Scientist: The surface this minibinder covers is a patch of strands and adjoining loops on elongation factor 1-beta from Methanococcus aeolicus. The binder is helical and 73 residues long.

The target sequence is: MGIVMVKLKVMPVSPEVNKDELSAKIKETVESMDIICRNIEVEPLAFGLYAVFPLIEMEEKEGGTEPVEEALANLDDVESVESVEVSLV

The starting binder is: SPEIEELLRILELAKSDPEKAVEKFVEFLRKLKDYEKERQFLRLMKILPKEMLYRYFPYIVTYYIPEKIKEMQ

A model of the two together, with the target as the first chain:
Amino acid sequence: MGIVMVKLKVMPVSPEVNKDELSAKIKETVESMDIICRNIEVEPLAFGLYAVFPLIEMEEKEGGTEPVEEALANLDDVESVESVEVSLV
Amino acid sequence: SPEIEELLRILELAKSDPEKAVEKFVEFLRKLKDYEKERQFLRLMKILPKEMLYRYFPYIVTYYIPEKIKEMQ
């Protein structure tokens, strides 16, 4: 019954997806689920590819991060979502 | 140019044999001695799942082609 900080990794469907627009949609989606989005970092990879790393704060719940990961993965511009770090606050 | 033609052939190969197309792209970068792009591509091959690498591959090759040529695709 505590608060967790979760760092997610979101990959766009292509480098042509606007990173600022994708970041805004991610924030909107996370907040619509009553989850705090602390920040979002964008990391360039190579060949115009980038990854987006939202840092979210949520209560420990059954199912963990799966619902938010599924919601983000269902966005049209998203190729994949995974959690890369989970820590208790 | 013969380099652009080879890149277009690699893109076409990727439709039927992406694993071989990836090998050809690495060989292409080495032939051109574009060691920075070779290093970057090899890094992507290590960090991306194979399916994702293959889905991104056309974008990677197209990014390498000069911007003027992108309009032809």

How do they meet?

Colleague: All the structures and binding outcomes here are computed predictions, not measurements. From binder helix 3, K37, Q40, F41 and L44 gather around target F47, as do I60 and Y63 from helix 4. Also on helix 4, M52 and Y56 lie against target M11, Y59 covers target S14 and P15, and R55 forms a salt bridge with target E79.

Scientist: Taking that binder as the baseline, does I60W help or hurt?

Colleague: It hurts predicted binding severely. Binder I60, on helix 4, rests against target F47 and L49, whereas the tryptophan variant has no reliable placement on the target. The large indole may not fit where the compact isoleucine sits, though there are no dependable new contacts to confirm that. I60 stays.

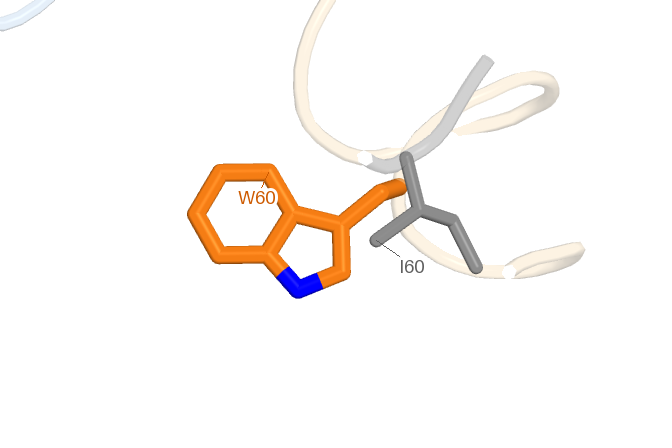
Close-up of I60W, with the old side chain gray and the new one orange; target residues, wherever drawn in close-ups, are blue. Dashes in these pictures mark polar contacts in a single prediction; the text follows the consensus of the predictions, so the two can differ.

Scientist: Does K33G+K37H+R43G weaken binding?

Colleague: No, predicted binding looks unaffected. On helix 3, histidine leans on target F47 as lysine does, and removing the R43 side chain costs only a glancing touch with target L45. Binder loop position 33 has no lasting contact either way. Some contacts appear elsewhere, including binder Y64 with target F47, but bring no net benefit, so the baseline stands.

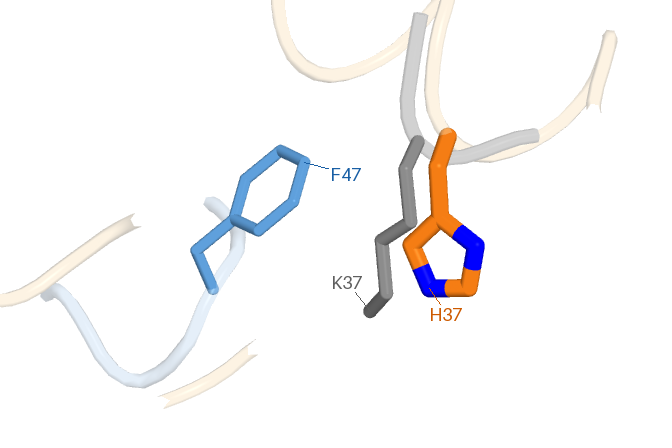
Close-up of K37H with target F47.

Scientist: For binding to the target, is the M52Y variant an upgrade or a downgrade?

Colleague: A predicted downgrade. This helix 4 side chain leaves target M11 and lies against target E79 and S80. A rigid aromatic ring may suit that polar edge less well than a slender, flexible chain. New contacts, such as binder I47 with target L45, do not compensate, and the change is dropped.

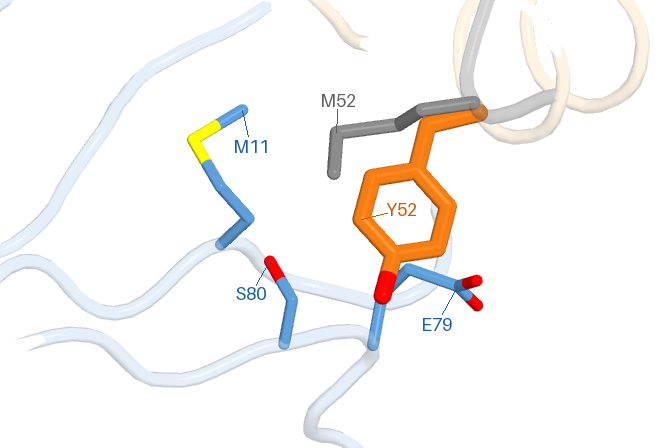
Close-up of M52Y with target M11, E79 and S80.

Scientist: Would R43K+L44Y+I60M be a stronger or a weaker candidate for binding?

Colleague: Weaker, the predictions suggest. On helix 3, Y44 keeps leucine's contacts with target A46, F47 and L49 and adds a hydrogen bond to the A46 backbone. Binder M60 still meets target F47 and L49. However, binder M52 loses target M11, and K43 has no stable contact. The larger tyrosine might disturb the surrounding fit, but no single change can be blamed. None is kept.

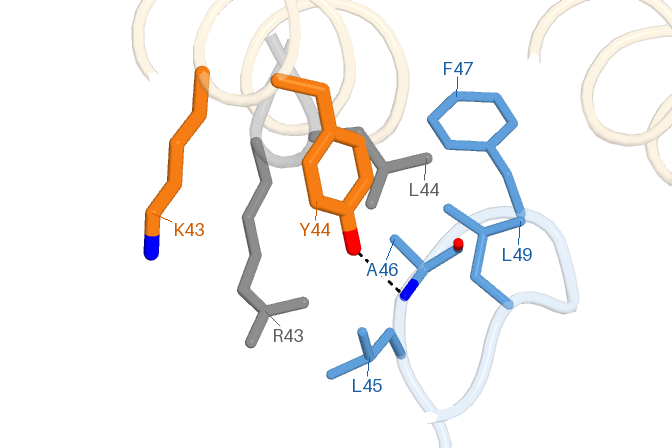
Close-up of L44Y and R43K with target L45, A46, F47 and L49.

Scientist: What is the outlook for complex formation with K37H+M52K+Y54F+E67K?

Colleague: It is predicted to be disfavoured, with some doubt. Binder position 52 trades nonpolar contact with target M11 for a hydrogen bond to target S80, and binder L44 loses target L49. H37 keeps target F47, while positions 54 and 67 on helix 4 stay off the interface. Leaving M11 less covered could be the cost, although the changes cannot be separated. The baseline stays.

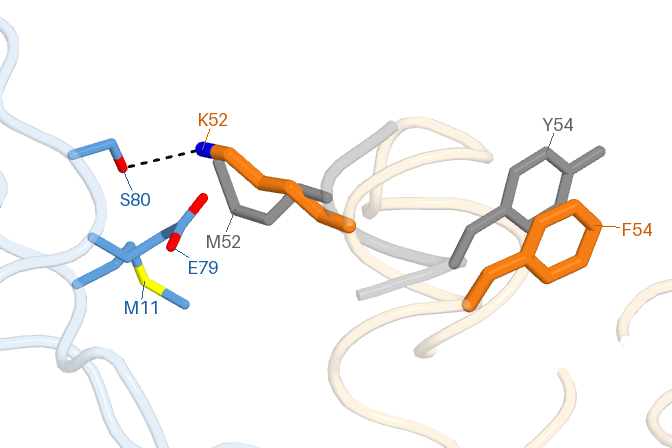
Close-up of M52K and Y54F with target M11, E79 and S80.

Scientist: In terms of binding, is Y56L an improvement or a regression over the baseline?

Colleague: A large predicted regression. From helix 4, Y56 lies against target M11 and L49 and hydrogen-bonds to the backbone of target P12. Leucine retains only L49, being shorter and lacking a hydroxyl. Tyrosine seems to suit this spot by covering a greasy surface while satisfying a backbone polar group. Binder R55 gains contact with target V13, but that is no rescue, and Y56 remains.

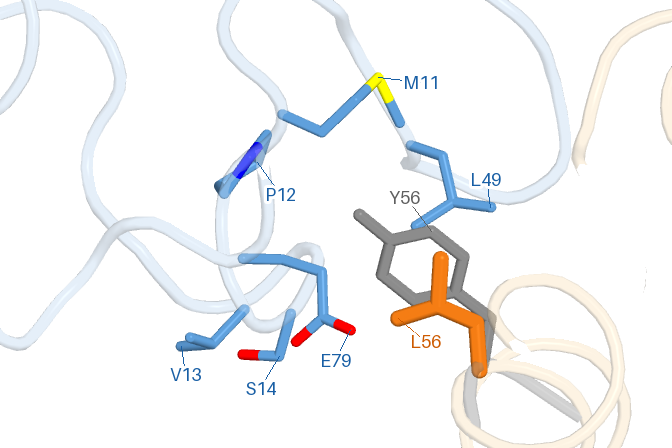
Close-up of Y56L with target residues including M11, P12, V13 and L49.

Scientist: Does K37H+L48F+M52Q help or hurt?

Colleague: It helps predicted binding, and this becomes the baseline. In the binder loop between helices 3 and 4, L48 only grazes target M11, whereas phenylalanine settles against it. Binder position 52 moves from M11 to target E79, a reasonable neighbour for a polar amide. H37 keeps target F47, though binder L44 loses target L49. Plausibly the ring takes over covering M11, freeing position 52 for the polar edge, but the credit belongs to the combination.

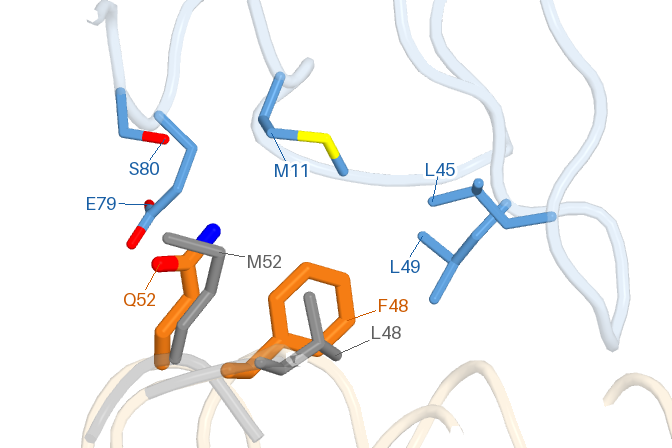
Close-up of M52Q and L48F with target M11, L45, L49, E79 and S80.

Scientist: Does K31R+E38L+R43S weaken binding?

Colleague: Yes, it is predicted to. In this baseline, binder R43 hydrogen-bonds to the backbone of target L45, and the short serine loses that bond. Binder Y56 also loses target M11, despite gains elsewhere around target E79 and L49. Position 31 on helix 2 and position 38 on helix 3 make no regular target contact before or after. Since an earlier variant tolerates glycine at 43, the arginine is not clearly the cause. These changes are discarded.

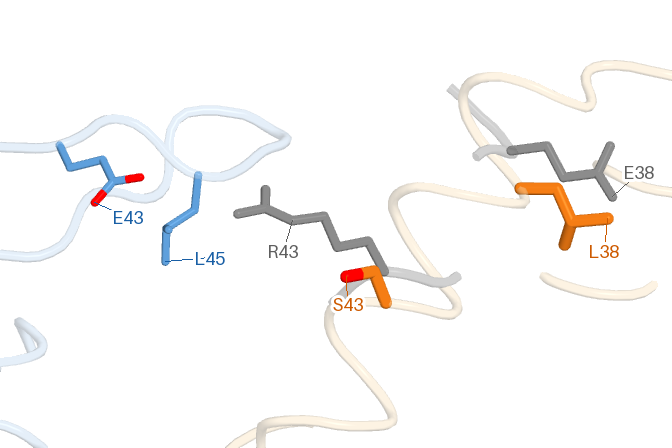
Close-up of R43S and E38L with target E43 and L45.

Scientist: Is H37M+Y56L+Y63M an upgrade or a downgrade for binding?

Colleague: A steep downgrade, as modelled. The binder shifts on the target, and its residues 37, 40 and 41 all let go of target F47. Binder L56 merely brushes target L49, with no bond to target P12, while M63 on helix 4 keeps target F47 but loses G48. Binder I47 finds target K9 and M11 in the new position. Y56L is damaging alone and may explain much of this, though the others could contribute. The baseline holds.

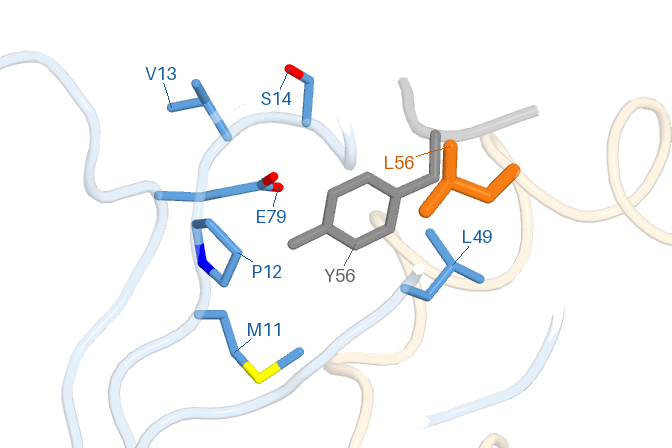
Close-up of Y56L with target residues including M11, P12, V13 and L49.

Scientist: Would L53F make a stronger or a weaker candidate?

Colleague: Stronger, by prediction, and it is carried forward. Neither side chain at this helix 4 position holds a target contact. Elsewhere, binder L44 gains target L45, while binder I60 loses target L49 and binder Y64 loses target F47. Those contacts do not explain the gain; better packing within the binder is one possibility.

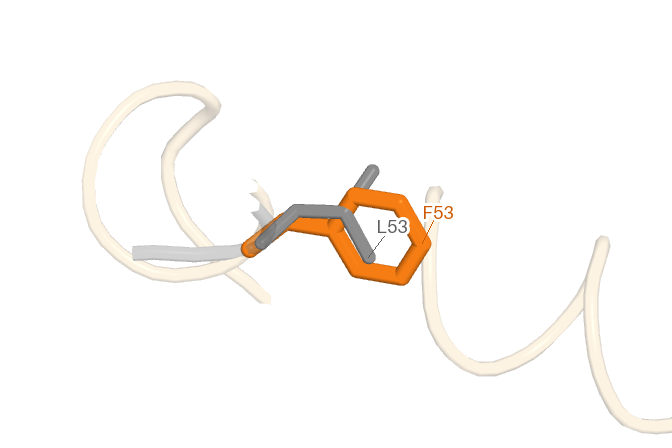
Close-up of L53F, with no target residue near enough to draw.

Scientist: What should K31R alone do to complex formation?

Colleague: It is predicted to leave it unaffected. One positive side chain replaces another on helix 2, and neither engages the target, so the baseline keeps K31. This suggests that the setback with K31R+E38L+R43S comes from one or both of the other changes.

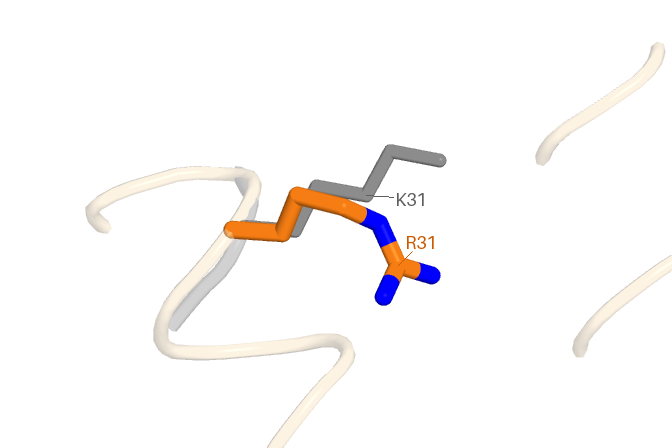
Close-up of K31R, with no target residue near enough to draw.

Scientist: Is L11K+K20R+K46R+I47M an improvement or a regression over the baseline?

Colleague: A slight improvement in predicted binding, and all four changes are kept. On helix 3, I47 only skims target K9, while methionine lies against target L45, a good match for a flexible nonpolar chain. Positions 11, 20 and 46, on binder helices 1, 2 and 3, stay clear of the interface. I47M offers the visible explanation, but its effect is not isolated.

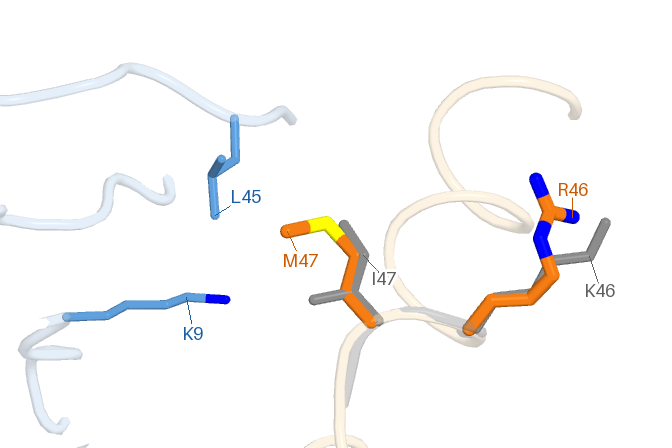
Close-up of I47M and K46R with target K9 and L45.

Scientist: Does Q40Y+L44Y+F48M help or hurt?

Colleague: It hurts badly in the prediction. Binder F48 covers target M11 and L49, but methionine there hardly reaches L49 and loses M11. On helix 3, Y40 keeps target A46 but loses F47, and Y44 bonds to the A46 backbone while exchanging target L45 for F47. Binder M47 also loses L45, and binder Q52 its hydrogen bond to target S80. Poorer coverage of the nonpolar strand surface is a plausible cause, with the blame unresolved among the changes. The baseline is unchanged.

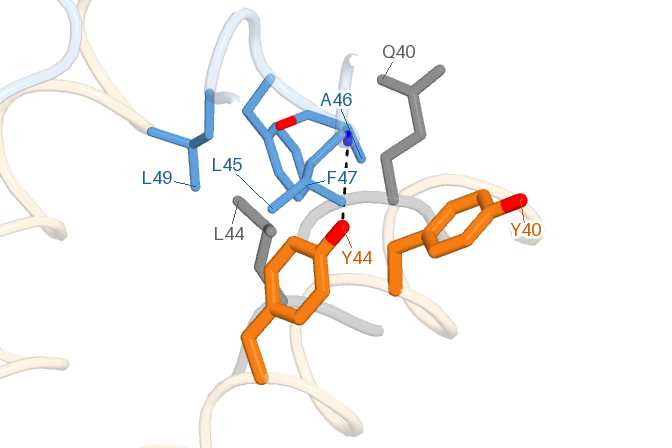
Close-up of L44Y and Q40Y with target L45, A46, F47 and L49.

Scientist: Does A14G+R43G+Q52M+K70A weaken binding?

Colleague: No, computed binding looks about the same. Methionine at binder position 52 gives up the hydrogen bond to target S80 but touches target M11, E79 and S80, perhaps an even trade. G43 loses only faint contacts with target E43 and L45, and positions 14 and 70, on helices 1 and 4, have none to lose. The changes are not adopted.

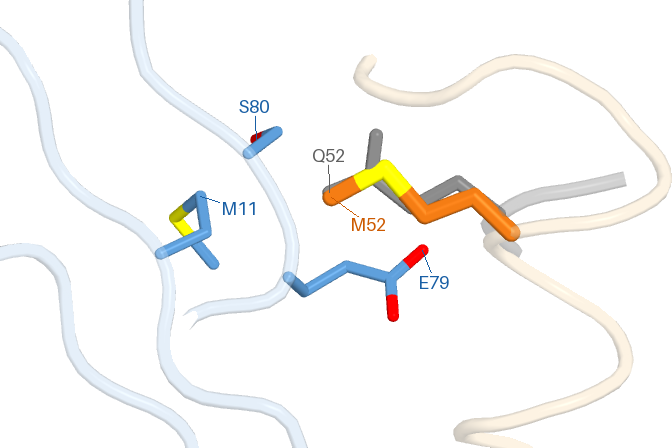
Close-up of Q52M with target M11, E79 and S80.

Scientist: Which design comes out best overall?

Colleague: The one carrying L11K+K20R+K37H+K46R+I47M+L48F+M52Q+L53F. Its predicted binding is far better than the starting binder's, and its interface is modelled with confidence.

Its sequence is: SPEIEELLRIKELAKSDPERAVEKFVEFLRKLKDYEHERQFLRLMRMFPKEQFYRYFPYIVTYYIPEKIKEMQ

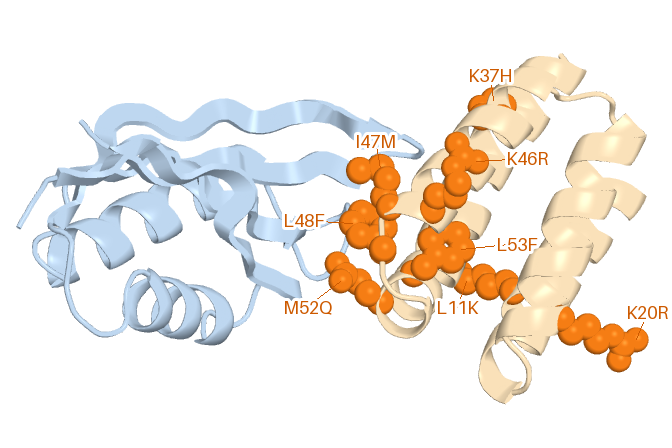
The whole final complex, with the target pale blue, the binder pale orange and the side chains that differ from the start as orange spheres.

Scientist: So what does this target want from a binder?

Colleague: The predictions favour nonpolar cover over target M11, L45, F47 and L49. The clearest preferences in the binder are tyrosine at 56, which combines that cover with a bond to the target P12 backbone, and compact isoleucine at 60. Binder H37, Q40, F41 and Y63 complete the enclosure of target F47, and binder Y59 lies along the target loop from S14 to E16.

They also favour binder L44, M47 and an aromatic F48, though that evidence comes from combined changes, and F53 helps without a direct contact. At the polar edge formed by target E79 and S80, binder R55 supplies a positive charge, and either glutamine or methionine serves at 52 alongside F48.

The predictions argue against leucine at binder position 56, tryptophan at 60 and tyrosine at 52. Tyrosine at 44 is suspect too: both variants carrying it fare worse despite its new hydrogen bond, and both lose nonpolar contacts nearby.